Designing a nanobody against a Coleophoma EthD domain-containing protein

The target is an EthD domain-containing protein from Coleophoma, and the sequence used here may be just one domain of it.

Target sequence: MGVQMVVTIWRKDGMSREEFIDYWTKIHAPKLMNSVPALKKYVTKYTQHPLKSVETTSSEEPDGVAVFTADSKEDLDMVFQSKEFFEHVAPDNENYVKEMKTIILSDDEMVTVYERDPK

Starting nanobody: QVQLQESGGGLVQAGGSLRLSCAASGHTYSIQIMGWFRQAPGKEREFVGAIGLIIRSISYADSVKDRFTISRDNAKNTVYLEMNNLKPEDTAVYYCAARRLWSPKAGNEELYDYWGQGTQVTVSS

Folding the sequences together gives this model.
Amino acid sequence: MGVQMVVTIWRKDGMSREEFIDYWTKIHAPKLMNSVPALKKYVTKYTQHPLKSVETTSSEEPDGVAVFTADSKEDLDMVFQSKEFFEHVAPDNENYVKEMKTIILSDDEMVTVYERDPK
Amino acid sequence: QVQLQESGGGLVQAGGSLRLSCAASGHTYSIQIMGWFRQAPGKEREFVGAIGLIIRSISYADSVKDRFTISRDNAKNTVYLEMNNLKPEDTAVYYCAARRLWSPKAGNEELYDYWGQGTQVTVSS
């Protein structure tokens, strides 16, 4: 009964990975949090996962992954299809993104292979 | 693995309107952007507009700005191109296209992974 929106991001040409991480975490994420009121209402968890440069020398490798957790696809749409996102957040992607790929994982389609009992 | 099918083309008088549809089928959850391109006889194919399916983004070519509107139907995996105040210069084959990756430059046709067969729009004076 839930979904995760997983966004894989490749940094803009001419931007170092360090510059990308700095912009993404210190400029972009706060803009998203402050500009889109729906986010705090419909997203239950938002994490950023910078991929450190130590393990990659290839520009084909991604530079970061963002994960948004919500109760449903419709709840994610309330955020990412919103007027506020379109007007204030989406244009900011041009400042740090070369490409990105978004997939949505649903618990309804999840196959659990192993899970340790919580204790 | 993704199929695109356009519909809604035809003959219309200048000043009129048409609505084109593009239905996507197959593994459509991999699609980030759907766009429209057009090709007039003897000309290179040109960008008309595009819409982001997962993360909202909408862009248009300058020549159609304010006359054309792109929208989507979430329930049917369908994107529309509503064309108003049509001019003879809008006569072309219109193609629907889709991309698996988002990028700022939606108009670069070489980055589109899937293409429809095209639908003819003819605007008579």

Residues are numbered sequentially along each chain, not by an antibody scheme. The target's site has a helical part, including F80, Q81, F85, F86, N93 and E94, and a strand running through K98, E99, M100, K101 and T102. At the start, the nanobody's CDR2 lies mainly against the phenylalanine-rich helical patch, CDR3 reaches from target N93 to the strand, and CDR1 meets target K101 and T102.

All structures and binding changes described here are computed predictions, not laboratory observations. Each variant is made from the best design so far, called the working design, and compared with it.

1. What happens when the binder's CDR3 takes the mutation L111→K? Result: Computed binding goes up. L111 has no steady contact with the target, whereas lysine forms a salt bridge with target E99. A long, positively charged side chain probably helps by reaching an acidic group that leucine cannot pair with. K111 joins the working design.

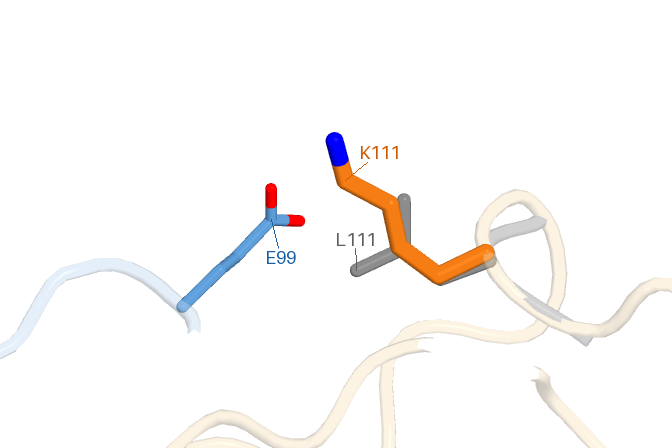
L111→K beside target E99, with the old side chain in gray, the new one in orange and the target in blue. Throughout, dashed lines are the polar contacts of just the one model drawn; the text goes by what most predictions agree on, which may be fewer bonds.

2. How does the binder fare with L101→V in CDR3? Result: Predicted binding is essentially unchanged. Valine rests against target E99 and K101 just as leucine does, suggesting that a smaller hydrophobic group can cover the same side-chain stems. A salt bridge between binder R99 and target E99 disappears without an evident net cost. The working design keeps L101.

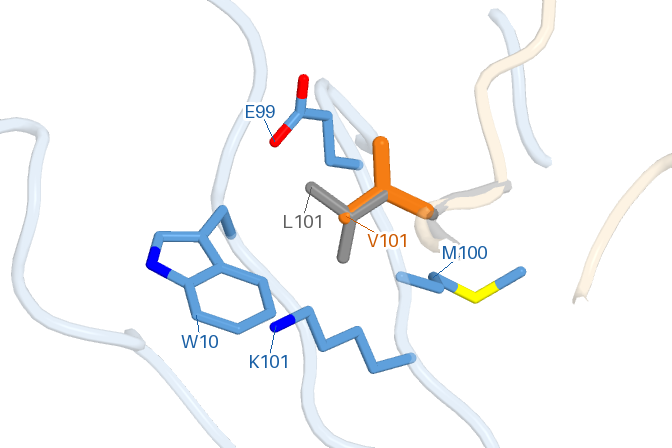
L101→V with target W10, E99, M100 and K101.

3. What follows from combining I58→L in CDR2 with P104→W in CDR3? Result: The predicted effect is strongly negative. Beforehand, binder I58 sits against target F86 and binder P104 against target E94. Afterward, the nanobody cannot be placed reliably, so there are no new contacts to interpret. The bulky tryptophan or the altered branching of leucine could disturb the fit, but this variant cannot separate the two. Neither mutation is kept.

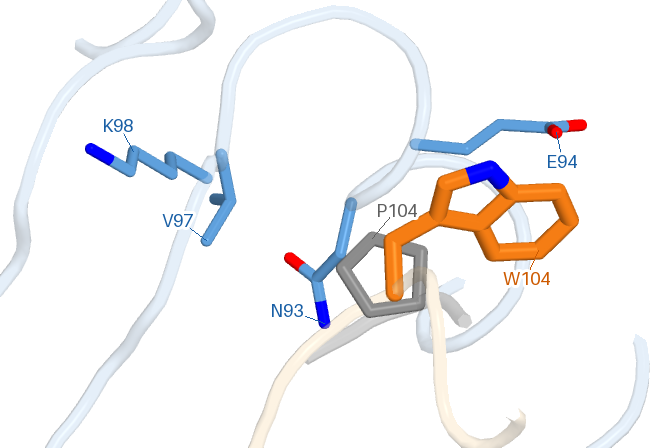
P104→W with target N93, E94, V97 and K98.

4. What does P104→N do by itself in CDR3? Result: Computed binding goes down sharply. Proline nestles against target E94, while asparagine only grazes target E94, V97 and K98. Elsewhere, binder R99 loses its salt bridge with target E99, and binder Q32 gains a hydrogen bond to target T102. Proline's ring may supply both a compact contact surface and a backbone restraint that the more flexible, polar asparagine lacks. P104 stays.

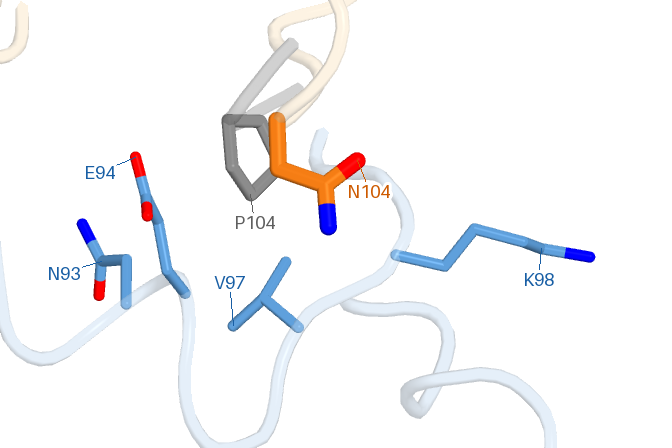
P104→N with target N93, E94, V97 and K98.

5. In CDR1, what is the effect of Q32→E? Result: The mutation is computed to be favorable. Glutamate preserves glutamine's contacts with target K101 and T102, including the hydrogen bond to the T102 backbone, and adds a hydrogen bond to that threonine. Binder S30 and R100 also gain backbone hydrogen bonds to target K101. A negative charge plausibly suits the surroundings of this lysine and helps position it, although no salt bridge appears. E32 is carried forward.

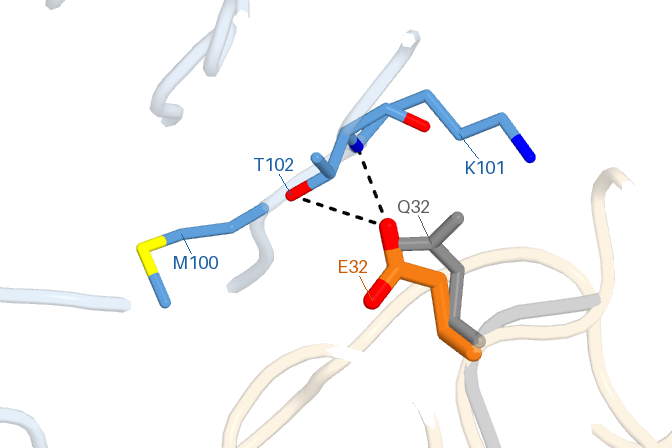
Q32→E with target M100, K101 and T102.

6. How does the design respond to L53→W and R56→L together in CDR2? Result: The calculation shows no clear preference. Binder L53 makes a backbone hydrogen bond to target Q81, which the tryptophan merely brushes. Leucine at position 56 retains arginine's backbone pairing with target F80 and its packing against target Q81 and F86, so these contacts seem not to need a charge. Binder S103 loses its hydrogen bond to the backbone of target K98. The two mutations could mask each other's effects, and neither is adopted.

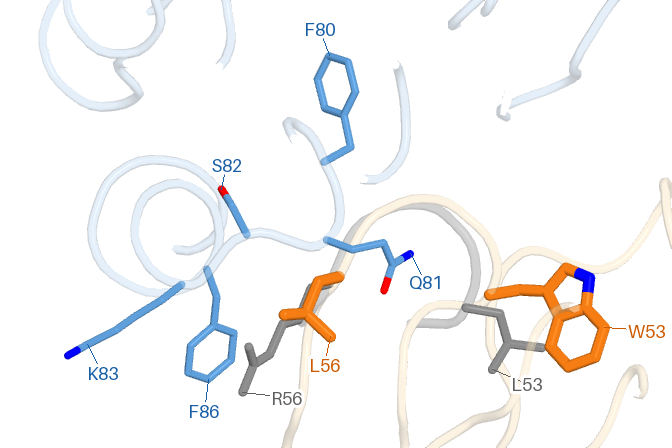
R56→L and L53→W with target F80, Q81, S82, K83 and F86.

7. What if L101→F puts an aromatic ring in CDR3? Result: Computed binding stays about level. Phenylalanine keeps leucine's contacts with target E99 and K101 and also reaches target W10, while the hydrogen bond from binder S103 to the target K98 backbone is lost. The changes may offset each other, or both may matter little. L101 remains.

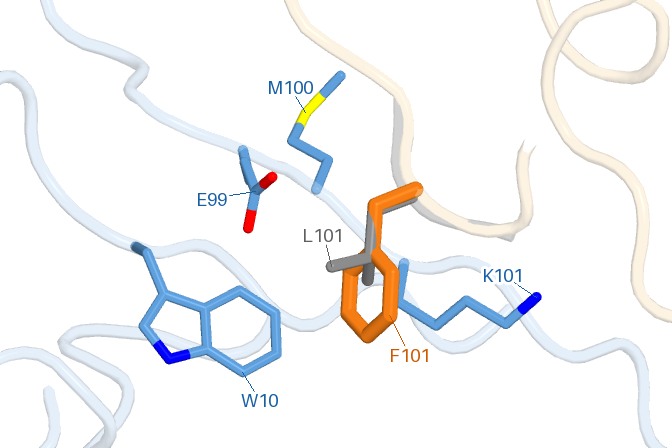
L101→F with target W10, E99, M100 and K101.

8. What comes of pairing Y29→S in CDR1 with A106→M in CDR3? Result: The pair brings a predicted gain. Neither position touches the target steadily before or after, so the contacts do not explain it. An effect on loop shape is possible, but neither mutation can be credited individually. Both enter the working design.

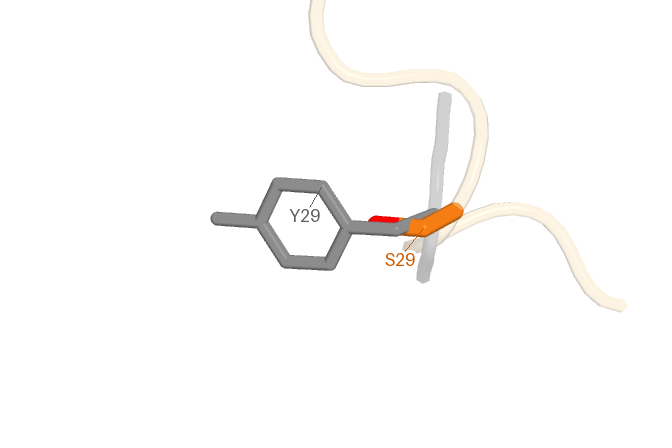
Y29→S, with no target residue near enough to be drawn.

9. How does E32→T in CDR1 affect the design? Result: There is a large predicted loss. Glutamate lies against target K101 and hydrogen-bonds to the backbone of target T102, whereas threonine hardly reaches T102. Binder S30 and R100 lose their backbone hydrogen bonds to target K101, and binder I54 no longer rests on target T102. The short, neutral side chain appears unable to support this group of interactions, which involves all three loops. E32 is retained.

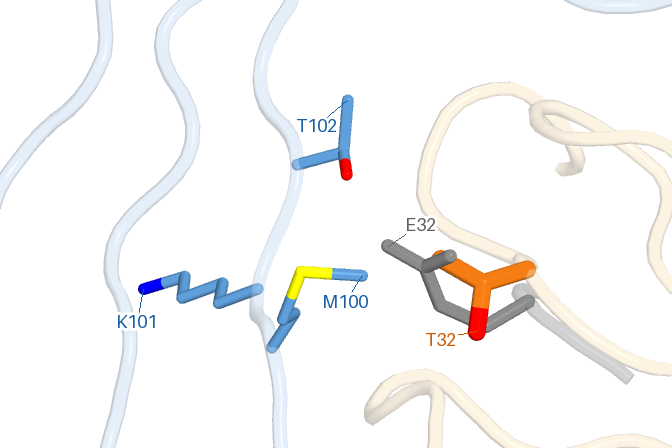
E32→T with target M100, K101 and T102.

10. What happens with P104→R, a CDR3 mutation next to the target's acidic E94? Result: It is strongly disfavored by the calculation. Proline now contacts target E94 and V97; arginine keeps only E94 and forms no salt bridge with it. Binder S103 trades its hydrogen bond to the target K98 backbone for packing against target E99, and binder E32 loses its packing against target K101. As with asparagine, the likely problem is the loss of proline's shape and rigidity. The working design keeps P104.

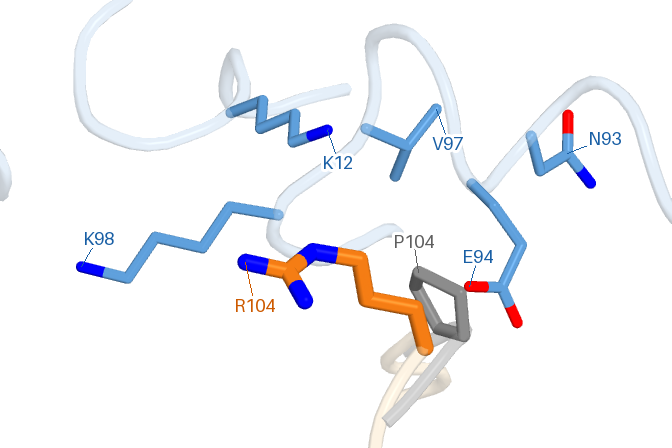
P104→R with target K12, N93, E94, V97 and K98.

11. What is the consequence of W102→E in CDR3? Result: The predicted effect is negative. Tryptophan spreads across target N93, V97 and M100. Glutamate retains the backbone-to-backbone hydrogen bond and packing with M100 but gives up the other contacts, while binder P104 picks up target N93. The broad ring probably covers this partly hydrophobic surface better than a smaller, charged group can. W102 stays.

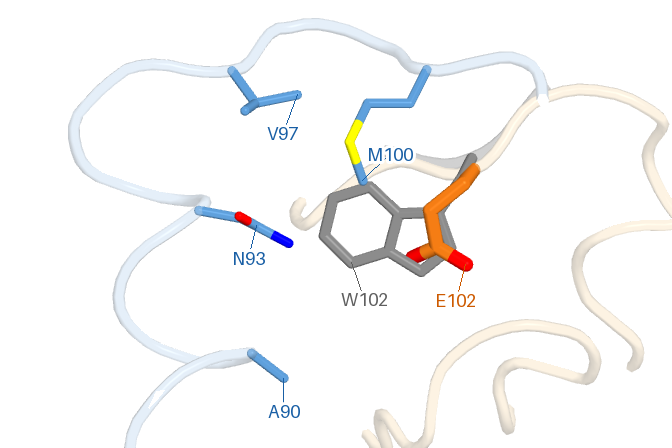
W102→E with target A90, N93, V97 and M100.

12. How does CDR3 respond to L101→P? Result: Computed binding goes down. Proline still touches target E99 and K101, and binder E32 gains packing against target T102, but binder S30 and R100 lose their backbone hydrogen bonds to target K101. Since valine and phenylalanine are tolerated here, proline's constraint on the backbone is a likelier cause than its size. The mutation is dropped.

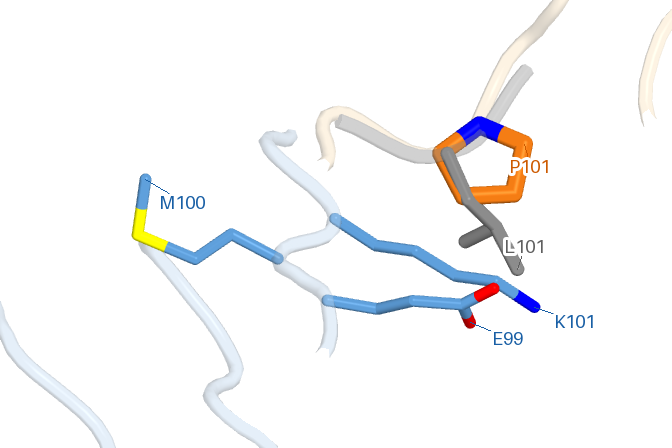
L101→P with target E99, M100 and K101.

13. What does E32→Q, which restores the original CDR1 residue, do in the present design? Result: The reversal is computed to be unfavorable. Glutamine keeps the hydrogen bond to the target T102 backbone but leans on T102 instead of target K101. The backbone hydrogen bonds from binder S30 and R100 to that lysine vanish again. Because the two side chains are nearly the same size, the comparison points to glutamate's charge as the useful feature. E32 remains.

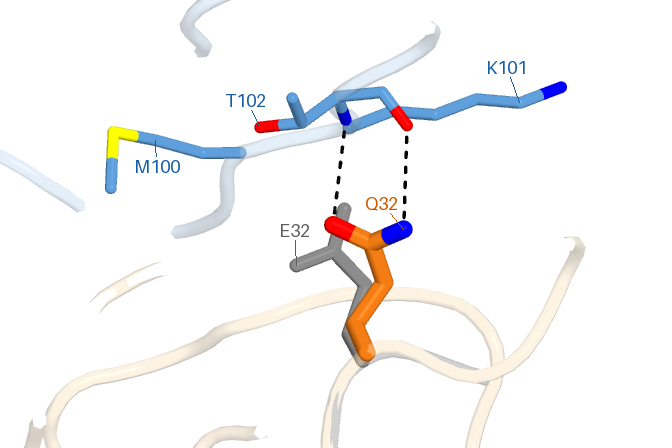
E32→Q with target M100, K101 and T102.

14. What if R100→N replaces a charged CDR3 residue with a neutral one? Result: The predicted effect is negligible. Asparagine makes the same backbone hydrogen bond to target K101 as arginine. The contact comes from the binder's main chain, which probably explains why this side-chain swap matters so little. The working design keeps R100.

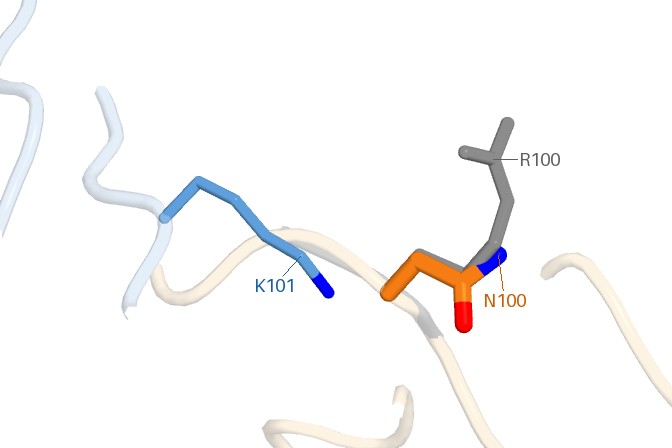
R100→N with target K101.

15. How does L101→Y in CDR3 compare with the working design? Result: The calculation rates the two about equally. Like phenylalanine, tyrosine maintains leucine's contacts with target E99 and K101 and extends to target W10. This time no contact is lost elsewhere, which suggests that reaching W10 is worth little in itself. L101 stays.

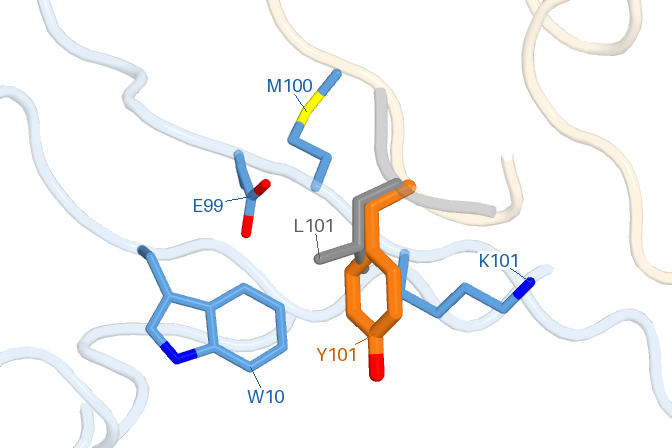
L101→Y with target W10, E99, M100 and K101.

16. In CDR2, what follows from S57→G? Result: The predicted loss is large. Serine only skims target F86 and A90, and glycine skims F86 alone. Nearby, binder I55 leaves target F80 and gains contacts with target M5 and M100. Serine's own light contacts hardly account for so large an effect; glycine may instead loosen the loop and let it settle differently on the aromatic patch. S57 is retained.

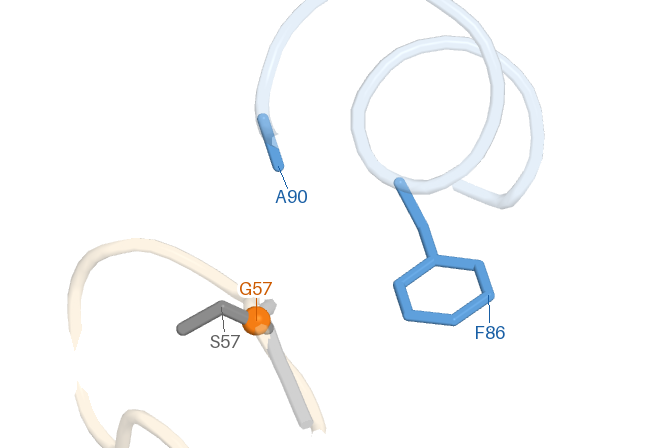
S57→G with target F86 and A90.

The best design overall is variant 8, which carries Y29→S, Q32→E, A106→M and L111→K. Its computed binding is far better than that of the starting nanobody, and its interface is predicted with confidence.

Final nanobody: QVQLQESGGGLVQAGGSLRLSCAASGHTSSIEIMGWFRQAPGKEREFVGAIGLIIRSISYADSVKDRFTISRDNAKNTVYLEMNNLKPEDTAVYYCAARRLWSPKMGNEEKYDYWGQGTQVTVSS

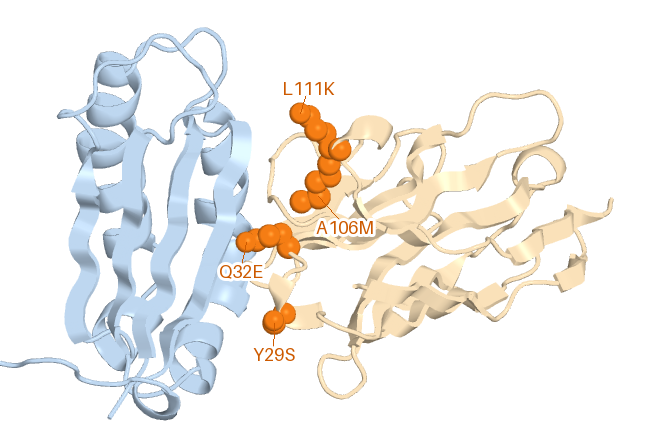
The whole final complex, with the target in pale blue, the binder in pale orange and side chains that differ from the start as orange spheres.

Along the target's strand, the predictions favor complementary charges: a glutamate at binder position 32 beside target K101 and T102, and a lysine at binder position 111 that joins binder R99 in pairing with target E99. They also favor the broad ring of binder W102 over target N93, V97 and M100, and the compact ring of binder P104 against target E94 and V97. On the target's phenylalanine patch, the modelled interface uses hydrophobic binder I55 and I58, with backbone hydrogen bonds from CDR2 to target F80 and Q81, though neither isoleucine is tested alone. Binder S29 and M106 are favored as a pair, for reasons the contacts leave open.

The calculation is more permissive at binder position 101, where leucine, valine, phenylalanine and tyrosine fare alike, and at position 100, where asparagine can stand in for arginine. It argues against threonine or glutamine at binder position 32, glycine at 57, proline at 101, glutamate at 102, and asparagine or arginine in place of the proline at 104.